# Fitting an antibody to a primosomal protein

The surface this antibody covers is a stretch of helices and loops on a primosomal protein from Actinomycetota. Glutamates and aspartates crowd it, with tyrosines and leucines scattered among them.

Target sequence: MAQDPRNALSQLMAALERHLEAVSSKRNDDDATVEQAYYQLEDAFLNYEEALGEKYGEYLPIALAEDEE

Starting antibody Fv: VH: QVQLPESGPRLVKPSETLSLTCSVSGESVSVIGVYWTWIRQHPGKGLEWIGNILNGGLKSYSPSLKTRLTISIDTSKNQFYLRLNSATAADTAVYYCARSAYIRDSSGKLQRVMSVWGQGTTVTVSS VL: DIVMTQSPLSLPVTPGEPASISCRSSQSLQNQFGKNYLDWYLQKPGQSPQLLIYLASKRFSGVPDRFSGSGSGTYFTLKISRVEAEDVGVYYCMQTLEFPRTFGQGTKVEIK

In silico complex, binder last:
Amino acid sequence: MAQDPRNALSQLMAALERHLEAVSSKRNDDDATVEQAYYQLEDAFLNYEEALGEKYGEYLPIALAEDEE
Amino acid sequence: QVQLPESGPRLVKPSETLSLTCSVSGESVSVIGVYWTWIRQHPGKGLEWIGNILNGGLKSYSPSLKTRLTISIDTSKNQFYLRLNSATAADTAVYYCARSAYIRDSSGKLQRVMSVWGQGTTVTVSS
Amino acid sequence: DIVMTQSPLSLPVTPGEPASISCRSSQSLQNQFGKNYLDWYLQKPGQSPQLLIYLASKRFSGVPDRFSGSGSGTYFTLKISRVEAEDVGVYYCMQTLEFPRTFGQGTKVEIK
Repeated sequence: MAQDPRNALSQLMAALERHLEAVSSKRNDDDATVEQAYYQLEDAFLNYEEALGEKYGEYLPIALAEDEE
Repeated sequence: QVQLPESGPRLVKPSETLSLTCSVSGESVSVIGVYWTWIRQHPGKGLEWIGNILNGGLKSYSPSLKTRLTISIDTSKNQFYLRLNSATAADTAVYYCARSAYIRDSSGKLQRVMSVWGQGTTVTVSS
Repeated sequence: DIVMTQSPLSLPVTPGEPASISCRSSQSLQNQFGKNYLDWYLQKPGQSPQLLIYLASKRFSGVPDRFSGSGSGTYFTLKISRVEAEDVGVYYCMQTLEFPRTFGQGTKVEIK
């Protein structure tokens, strides 16, 4: 059951904001905050594409590494 | 087809640095969105995730190893590396490199899987 | 760290019979969007681990349909509807919800 795309978009936007904050506030050897923000952004991004695809049949223009099986 | 042969010394003395190489073939180590991963397996025991690195340098390390551990990429050689300082007998294991990347599932959705593994290389730490 | 506990640790089986392996996590593996971040691997004797199931229930490409995964939250099950001789080896669950990634102890499946 895919989330409503509007809600998924809002969550992605919040994750983008948190990631930018983490990156812009990063101290030299503190990768942990950026790491967490990055992986949370990944989750939100995938959720938005799934919601968009489920409701509207539309996908984002992304070239990602894929395992061709 | 992506292949991930591991290489490095089979025998490491206690207190020395354990250093391993994963040579990536069939794709660039610079591909965005791939976690280049190290896993180990102690004799007669299960699997232990050690850490991974994304292209661009973002790293995640096992907390139990973090103070001794470095994972790095060399794009010119298309390789990524494991460096574990101050080796002890507890580091004796088979070491695997692995590739965590996206696939499209049967519904067309992107999903992350860790489906490509090296053959493994045995490292013994003993005096 | 999320602790993963497998049961049983040893599973002798008769070919043609069903088999079931469970995996319990010390905290929910469900992310904020309802996905269960649990993968299953098989390590056949002398081989590297191979992916069977991802996201608790999705079969990886090329995995026979006698393998199925189910569960959510903190309890997950891998089932083999009819065990074949080629299915022997050690089965591992692994959580991918957070870092560090953690594995169960393994379940050794062997023909009795």

Antibody residues carry the prefix H: (heavy chain) or L: (light chain), and unprefixed residues belong to the target. Numbering is sequential along each chain. All structures and binding changes here come from computational prediction, with nothing measured in the lab. Each mutant is built on and compared with the current lead, initially the starting antibody.

## 1. What do H:S60N and H:R104L do together?

Prediction: Computed binding goes down sharply, and the starting antibody remains the lead.

H:Ser60 in CDR-H2 hydrogen-bonds to Glu35, and H:Arg104 in CDR-H3 forms a salt bridge with Glu49. The mutant has no reliable pose to inspect. Removing a positive charge from an acidic interface is plausibly costly, but the two mutations cannot be judged separately.

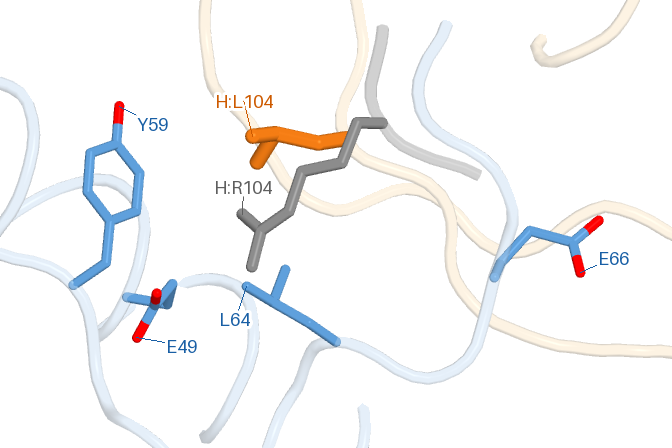
H:R104L, with the old side chain in gray, the new one in orange, and target residues Glu49, Tyr59, Leu64 and Glu66 in blue. Dashes in these pictures mark polar contacts in a single prediction; a bond that most other predictions lack is treated as absent in the text.

## 2. How does L:F33T affect the complex?

Prediction: The effect is about neutral, and the lead stays.

L:Phe33 in CDR-L1 rests against Gln11, Asp43, Ala44 and Asn47. The smaller threonine only grazes Met1 and Asn47, and the hydrogen bond from L:Tyr37 to Asp43 disappears. The contacts do not explain why these losses cost so little.

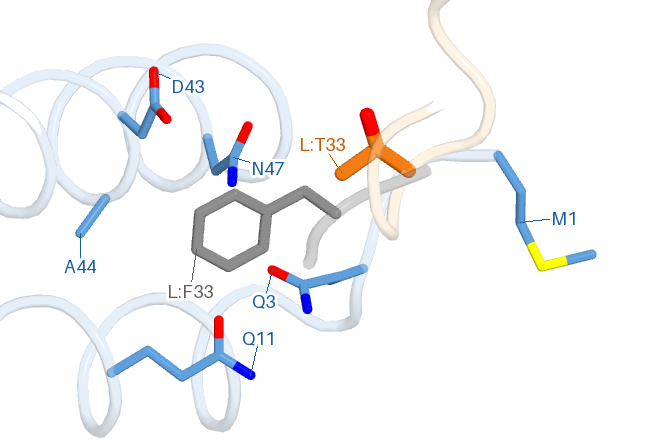
L:F33T with target residues including Gln11, Asp43, Ala44 and Asn47.

## 3. What follows from H:Y35K plus H:V116P?

Prediction: Computed binding hardly changes, so neither mutation is kept.

In CDR-H1, lysine lies against Tyr39 as H:Tyr35 does, while proline gives up the glancing contact between CDR-H3's H:Val116 and Asp67. The pose shifts, separating H:Leu58 from Val34 and H:Tyr102 from Leu64. Lysine's hydrocarbon stem may partly stand in for the ring.

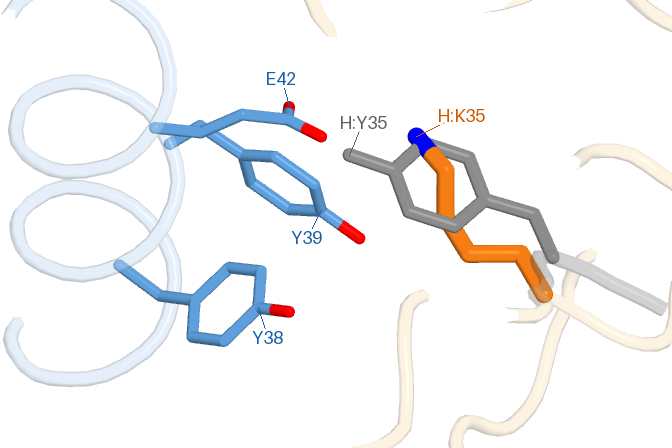
H:Y35K beside target residues Tyr38, Tyr39 and Glu42.

## 4. What happens with L:F99L?

Prediction: Computed binding goes up, and this mutant becomes the current lead.

L:Phe99 in CDR-L3 sits against Tyr39, and leucine touches both Tyr39 and Glu35. Elsewhere, H:Asn52 gains a hydrogen bond to Tyr39 and H:Arg104 meets Tyr59, although H:Leu58 leaves Val34. The smaller, branched side chain may let neighboring loops settle more closely around this helix.

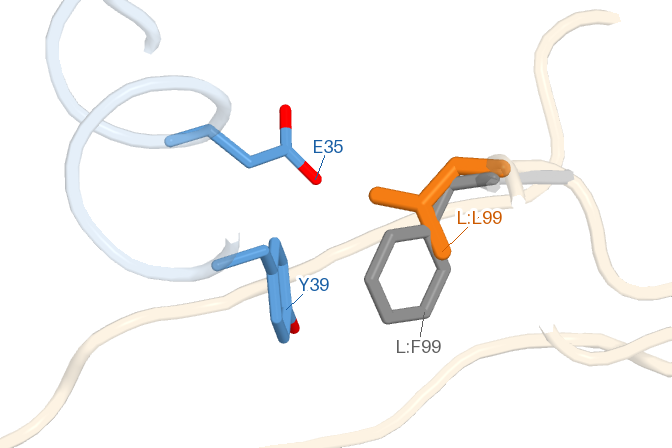
L:F99L with target residues Glu35 and Tyr39.

## 5. How does H:S60Y fare?

Prediction: The mutation is deleterious in the model and is dropped.

In the current lead, H:Ser60 hydrogen-bonds to Glu35 and Tyr39. Tyrosine leans on Glu35 and Tyr38 but makes neither bond, probably because its hydroxyl sits too far out. A new backbone hydrogen bond between H:Tyr102 and Ala65 apparently cannot compensate.

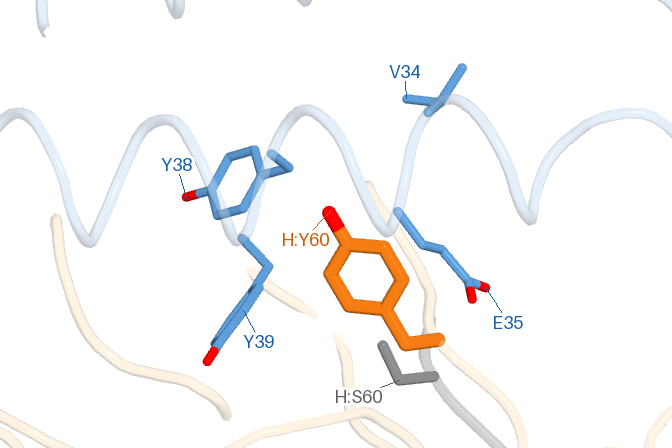
H:S60Y among target residues Val34, Glu35, Tyr38 and Tyr39.

## 6. What does H:L110G change?

Prediction: It is expected to destabilize the complex, so the lead holds.

H:Leu110 in CDR-H3 nestles against Leu46 and Glu49. Glycine instead makes a backbone hydrogen bond to Glu50. The pose moves, bringing new contacts with Glu66 and Gln11 but breaking the hydrogen bonds from H:Ser60 to Glu35 and H:Tyr102 to Glu42. A substantial side chain here seems to keep the loop seated.

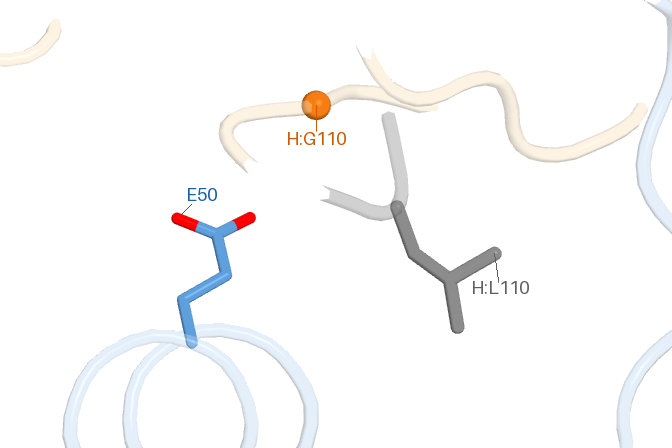
H:L110G near target residue Glu50, with the old binder superimposed on the new pose.

## 7. What about H:R104D with H:L110M?

Prediction: The computed effect is strongly negative, and both mutations are discarded.

In the lead, H:Arg104 pairs with Glu49 and touches Tyr59, while H:Leu110 covers Leu46 and Glu49. The mutant cannot be placed with confidence. Aspartate facing acidic neighbors is a likelier culprit than the conservative methionine, though neither is tested alone.

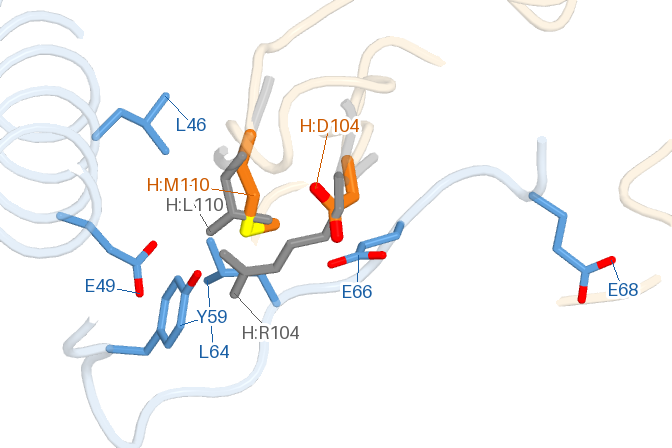
H:R104D and H:L110M with target residues including Leu46, Glu49, Tyr59 and Glu66.

## 8. Where does H:V31W take the design?

Prediction: Computed binding stays about level, and valine is retained.

Both H:Val31 in CDR-H1 and its replacement contact Ala65, so the large ring finds no new partner. Hydrogen bonds from H:Tyr35 to Glu42 and H:Asn52 to Tyr39 drop out with little apparent cost.

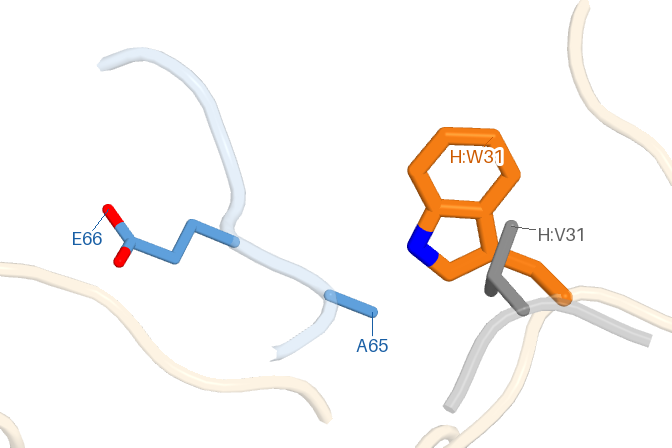
H:V31W beside target residues Ala65 and Glu66.

## 9. What is the effect of L:Y37D?

Prediction: The mutation comes out roughly neutral and is not carried forward.

L:Tyr37 in CDR-L1 hydrogen-bonds to Asp43, whereas aspartate makes no lasting contact. That bond appears dispensable, and the short acid may stay far enough from Asp43 to limit repulsion.

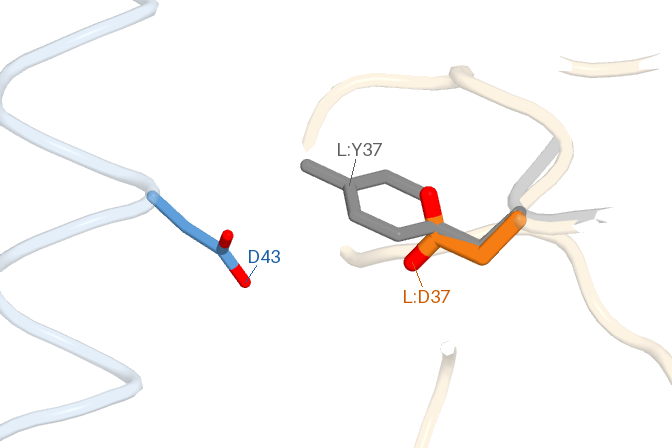
L:Y37D with target residue Asp43.

## 10. How does the complex respond to H:V116S?

Prediction: There is essentially no change in computed binding, and the lead stands.

Valine and serine both merely brush Asp67. This position probably lies too near the rim for the added polarity to matter.

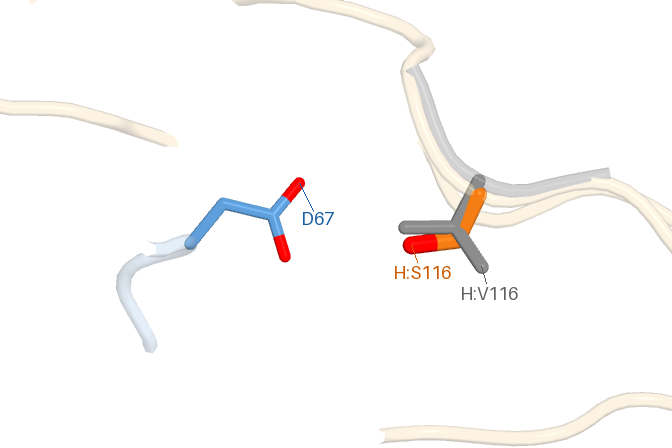
H:V116S near target residue Asp67.

## 11. What comes of pairing H:K59Y with L:N31R?

Prediction: The pair is expected to destabilize the complex severely and is set aside.

In the lead, H:Lys59 in CDR-H2 only skims Glu35, and L:Asn31 in CDR-L1 only skims Asp43. No trustworthy pose emerges for the mutant. Such faint contacts do not explain the large drop, and either mutation could be responsible.

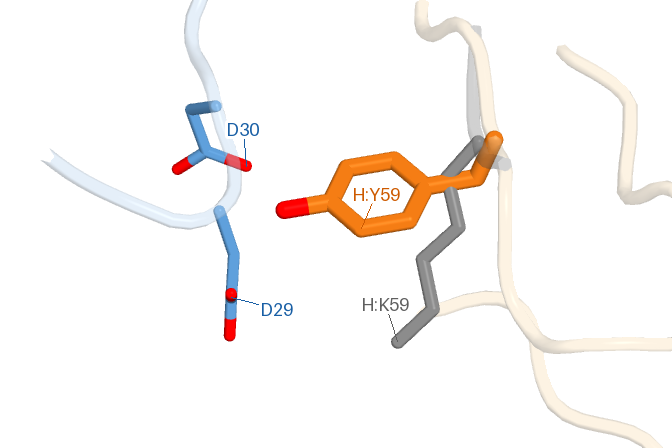
H:K59Y near target residues Asp29 and Asp30, with the mutant superimposed on the earlier design's pose.

## 12. What does H:L110R do?

Prediction: The mutation is beneficial in the model, giving a new lead.

Arginine preserves leucine's packing against Leu46 and adds salt bridges to Glu49 and Glu66. H:Arg104 leaves Glu49 and Tyr59 to lie against Glu66. Unlike glycine, arginine can serve both parts of this patch, which may explain the gain: its stem covers the hydrophobic residue while its tip reaches the acids.

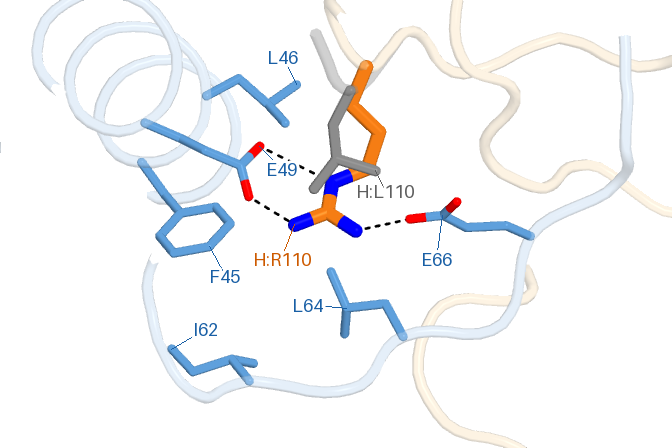
H:L110R among target residues including Leu46, Glu49, Leu64 and Glu66.

## 13. How do H:Y61W and H:S115D fare together?

Prediction: Computed binding goes down, and the current lead is unchanged.

H:Tyr61 in CDR-H2 scarcely reaches Glu35, and the same holds for tryptophan. In CDR-H3, replacing H:Ser115 removes a hydrogen bond to Asp67 and introduces a like charge. Repulsion is a plausible cause, but H:Tyr35 and H:Asn52 also lose their bonds to Glu42 and Tyr39, and either mutation may contribute.

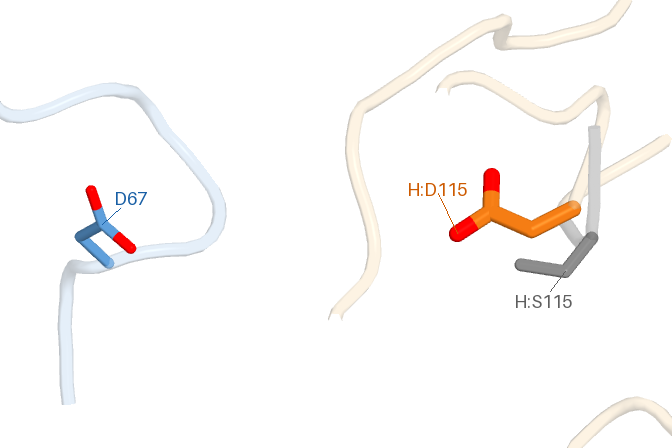
H:S115D with target residue Asp67.

## 14. What happens when H:L54I joins H:Q111R?

Prediction: The computed effect is positive, and both mutations enter the lead.

In CDR-H2, isoleucine rests on Tyr38 just as H:Leu54 does. In CDR-H3, H:Gln111 has no consistent partner, but arginine forms a salt bridge with Glu50. That bridge is an appealing explanation, though not an isolated one. The gain comes even as H:Ser115 loses its bond to Asp67 and H:Glu27 approaches the same acid.

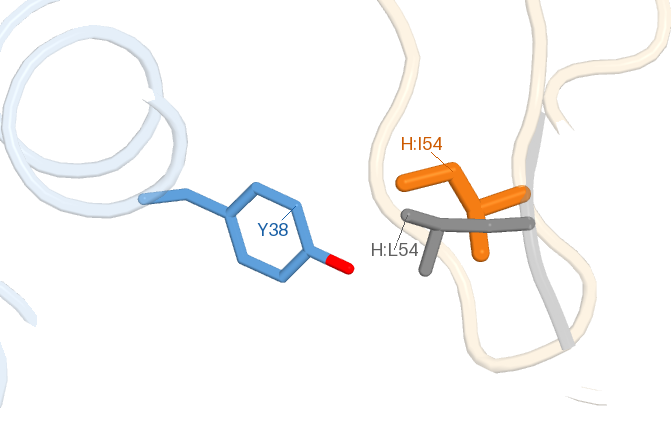
H:L54I beside target residue Tyr38.

## 15. What results from H:K109R plus L:Y37R?

Prediction: The pair is expected to stabilize the complex, and this mutant takes the lead.

H:Lys109 in CDR-H3 already touches Glu50 and pairs with Glu54. Arginine keeps those contacts and also lies against Gly53, hydrogen-bonding to its backbone. L:Arg37 turns tyrosine's hydrogen bond with Asp43 into a salt bridge. Meanwhile, H:Ser115 regains Asp67, H:Glu27 moves away from it, and H:Arg110 bonds to the Ile62 backbone. Better charge matching probably helps, but the credit belongs to the pair.

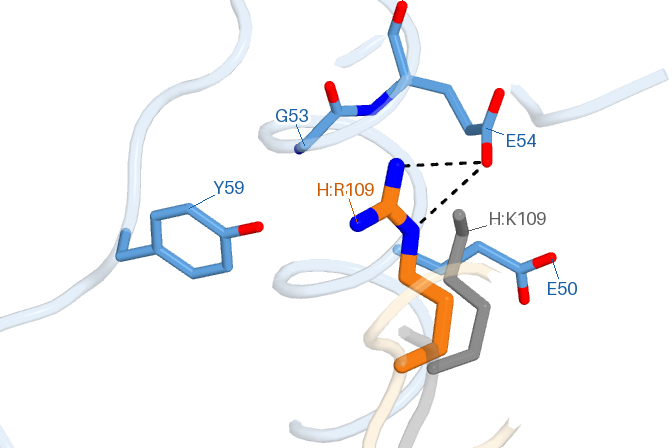
H:K109R with target residues Glu50, Gly53, Glu54 and Tyr59.

## The resulting antibody

Mutant 15 is the best design overall, carrying H:L54I, H:K109R, H:L110R, H:Q111R, L:Y37R and L:F99L. Its computed binding is far above that of the starting antibody, and its interface is modelled with confidence.

Final sequences: VH: QVQLPESGPRLVKPSETLSLTCSVSGESVSVIGVYWTWIRQHPGKGLEWIGNIINGGLKSYSPSLKTRLTISIDTSKNQFYLRLNSATAADTAVYYCARSAYIRDSSGRRRRVMSVWGQGTTVTVSS VL: DIVMTQSPLSLPVTPGEPASISCRSSQSLQNQFGKNRLDWYLQKPGQSPQLLIYLASKRFSGVPDRFSGSGSGTYFTLKISRVEAEDVGVYYCMQTLELPRTFGQGTKVEIK

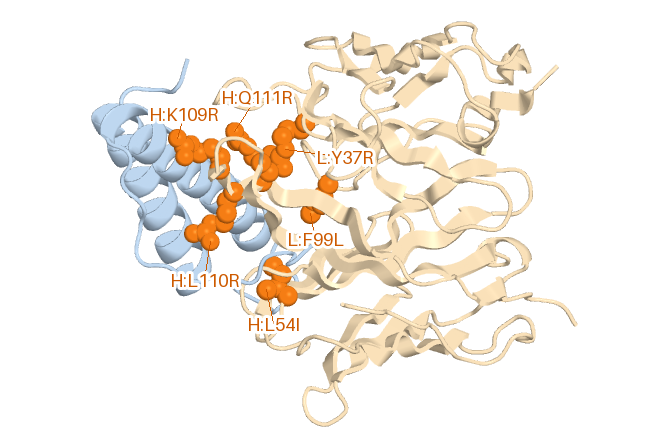
The final complex, with the target in pale blue, the antibody in pale orange, and the mutated side chains as orange spheres.

## What this target wants from a binder

The predictions favor long, positive side chains placed within reach of the target's acids. In CDR-H3, H:Arg104 pairs with Glu66, H:Arg109 with Glu54, H:Arg110 with Glu49 and Glu66, H:Arg111 with Glu50, and H:Arg112 with Glu42. L:Lys35 and L:Arg37 extend the pattern to Glu50 and Asp43. The clearest evidence is for H:Arg110, which also shares the Leu46 and Leu64 patch with the aromatic H:Tyr102.

Around Glu35, Tyr38 and Tyr39, the favored design combines aliphatic packing from L:Leu99, H:Ile54 and H:Leu58 with small hydrogen-bonding residues, H:Asn52 and H:Ser60.

The predictions argue against a bulky ring at H:60 and glycine at H:110. Paired mutations also suggest caution about removing H:Arg104, placing an acid at H:104 or H:115, or altering H:Lys59 and L:Asn31 together. That last mutant introduces an arginine too, so placement appears to matter as much as charge.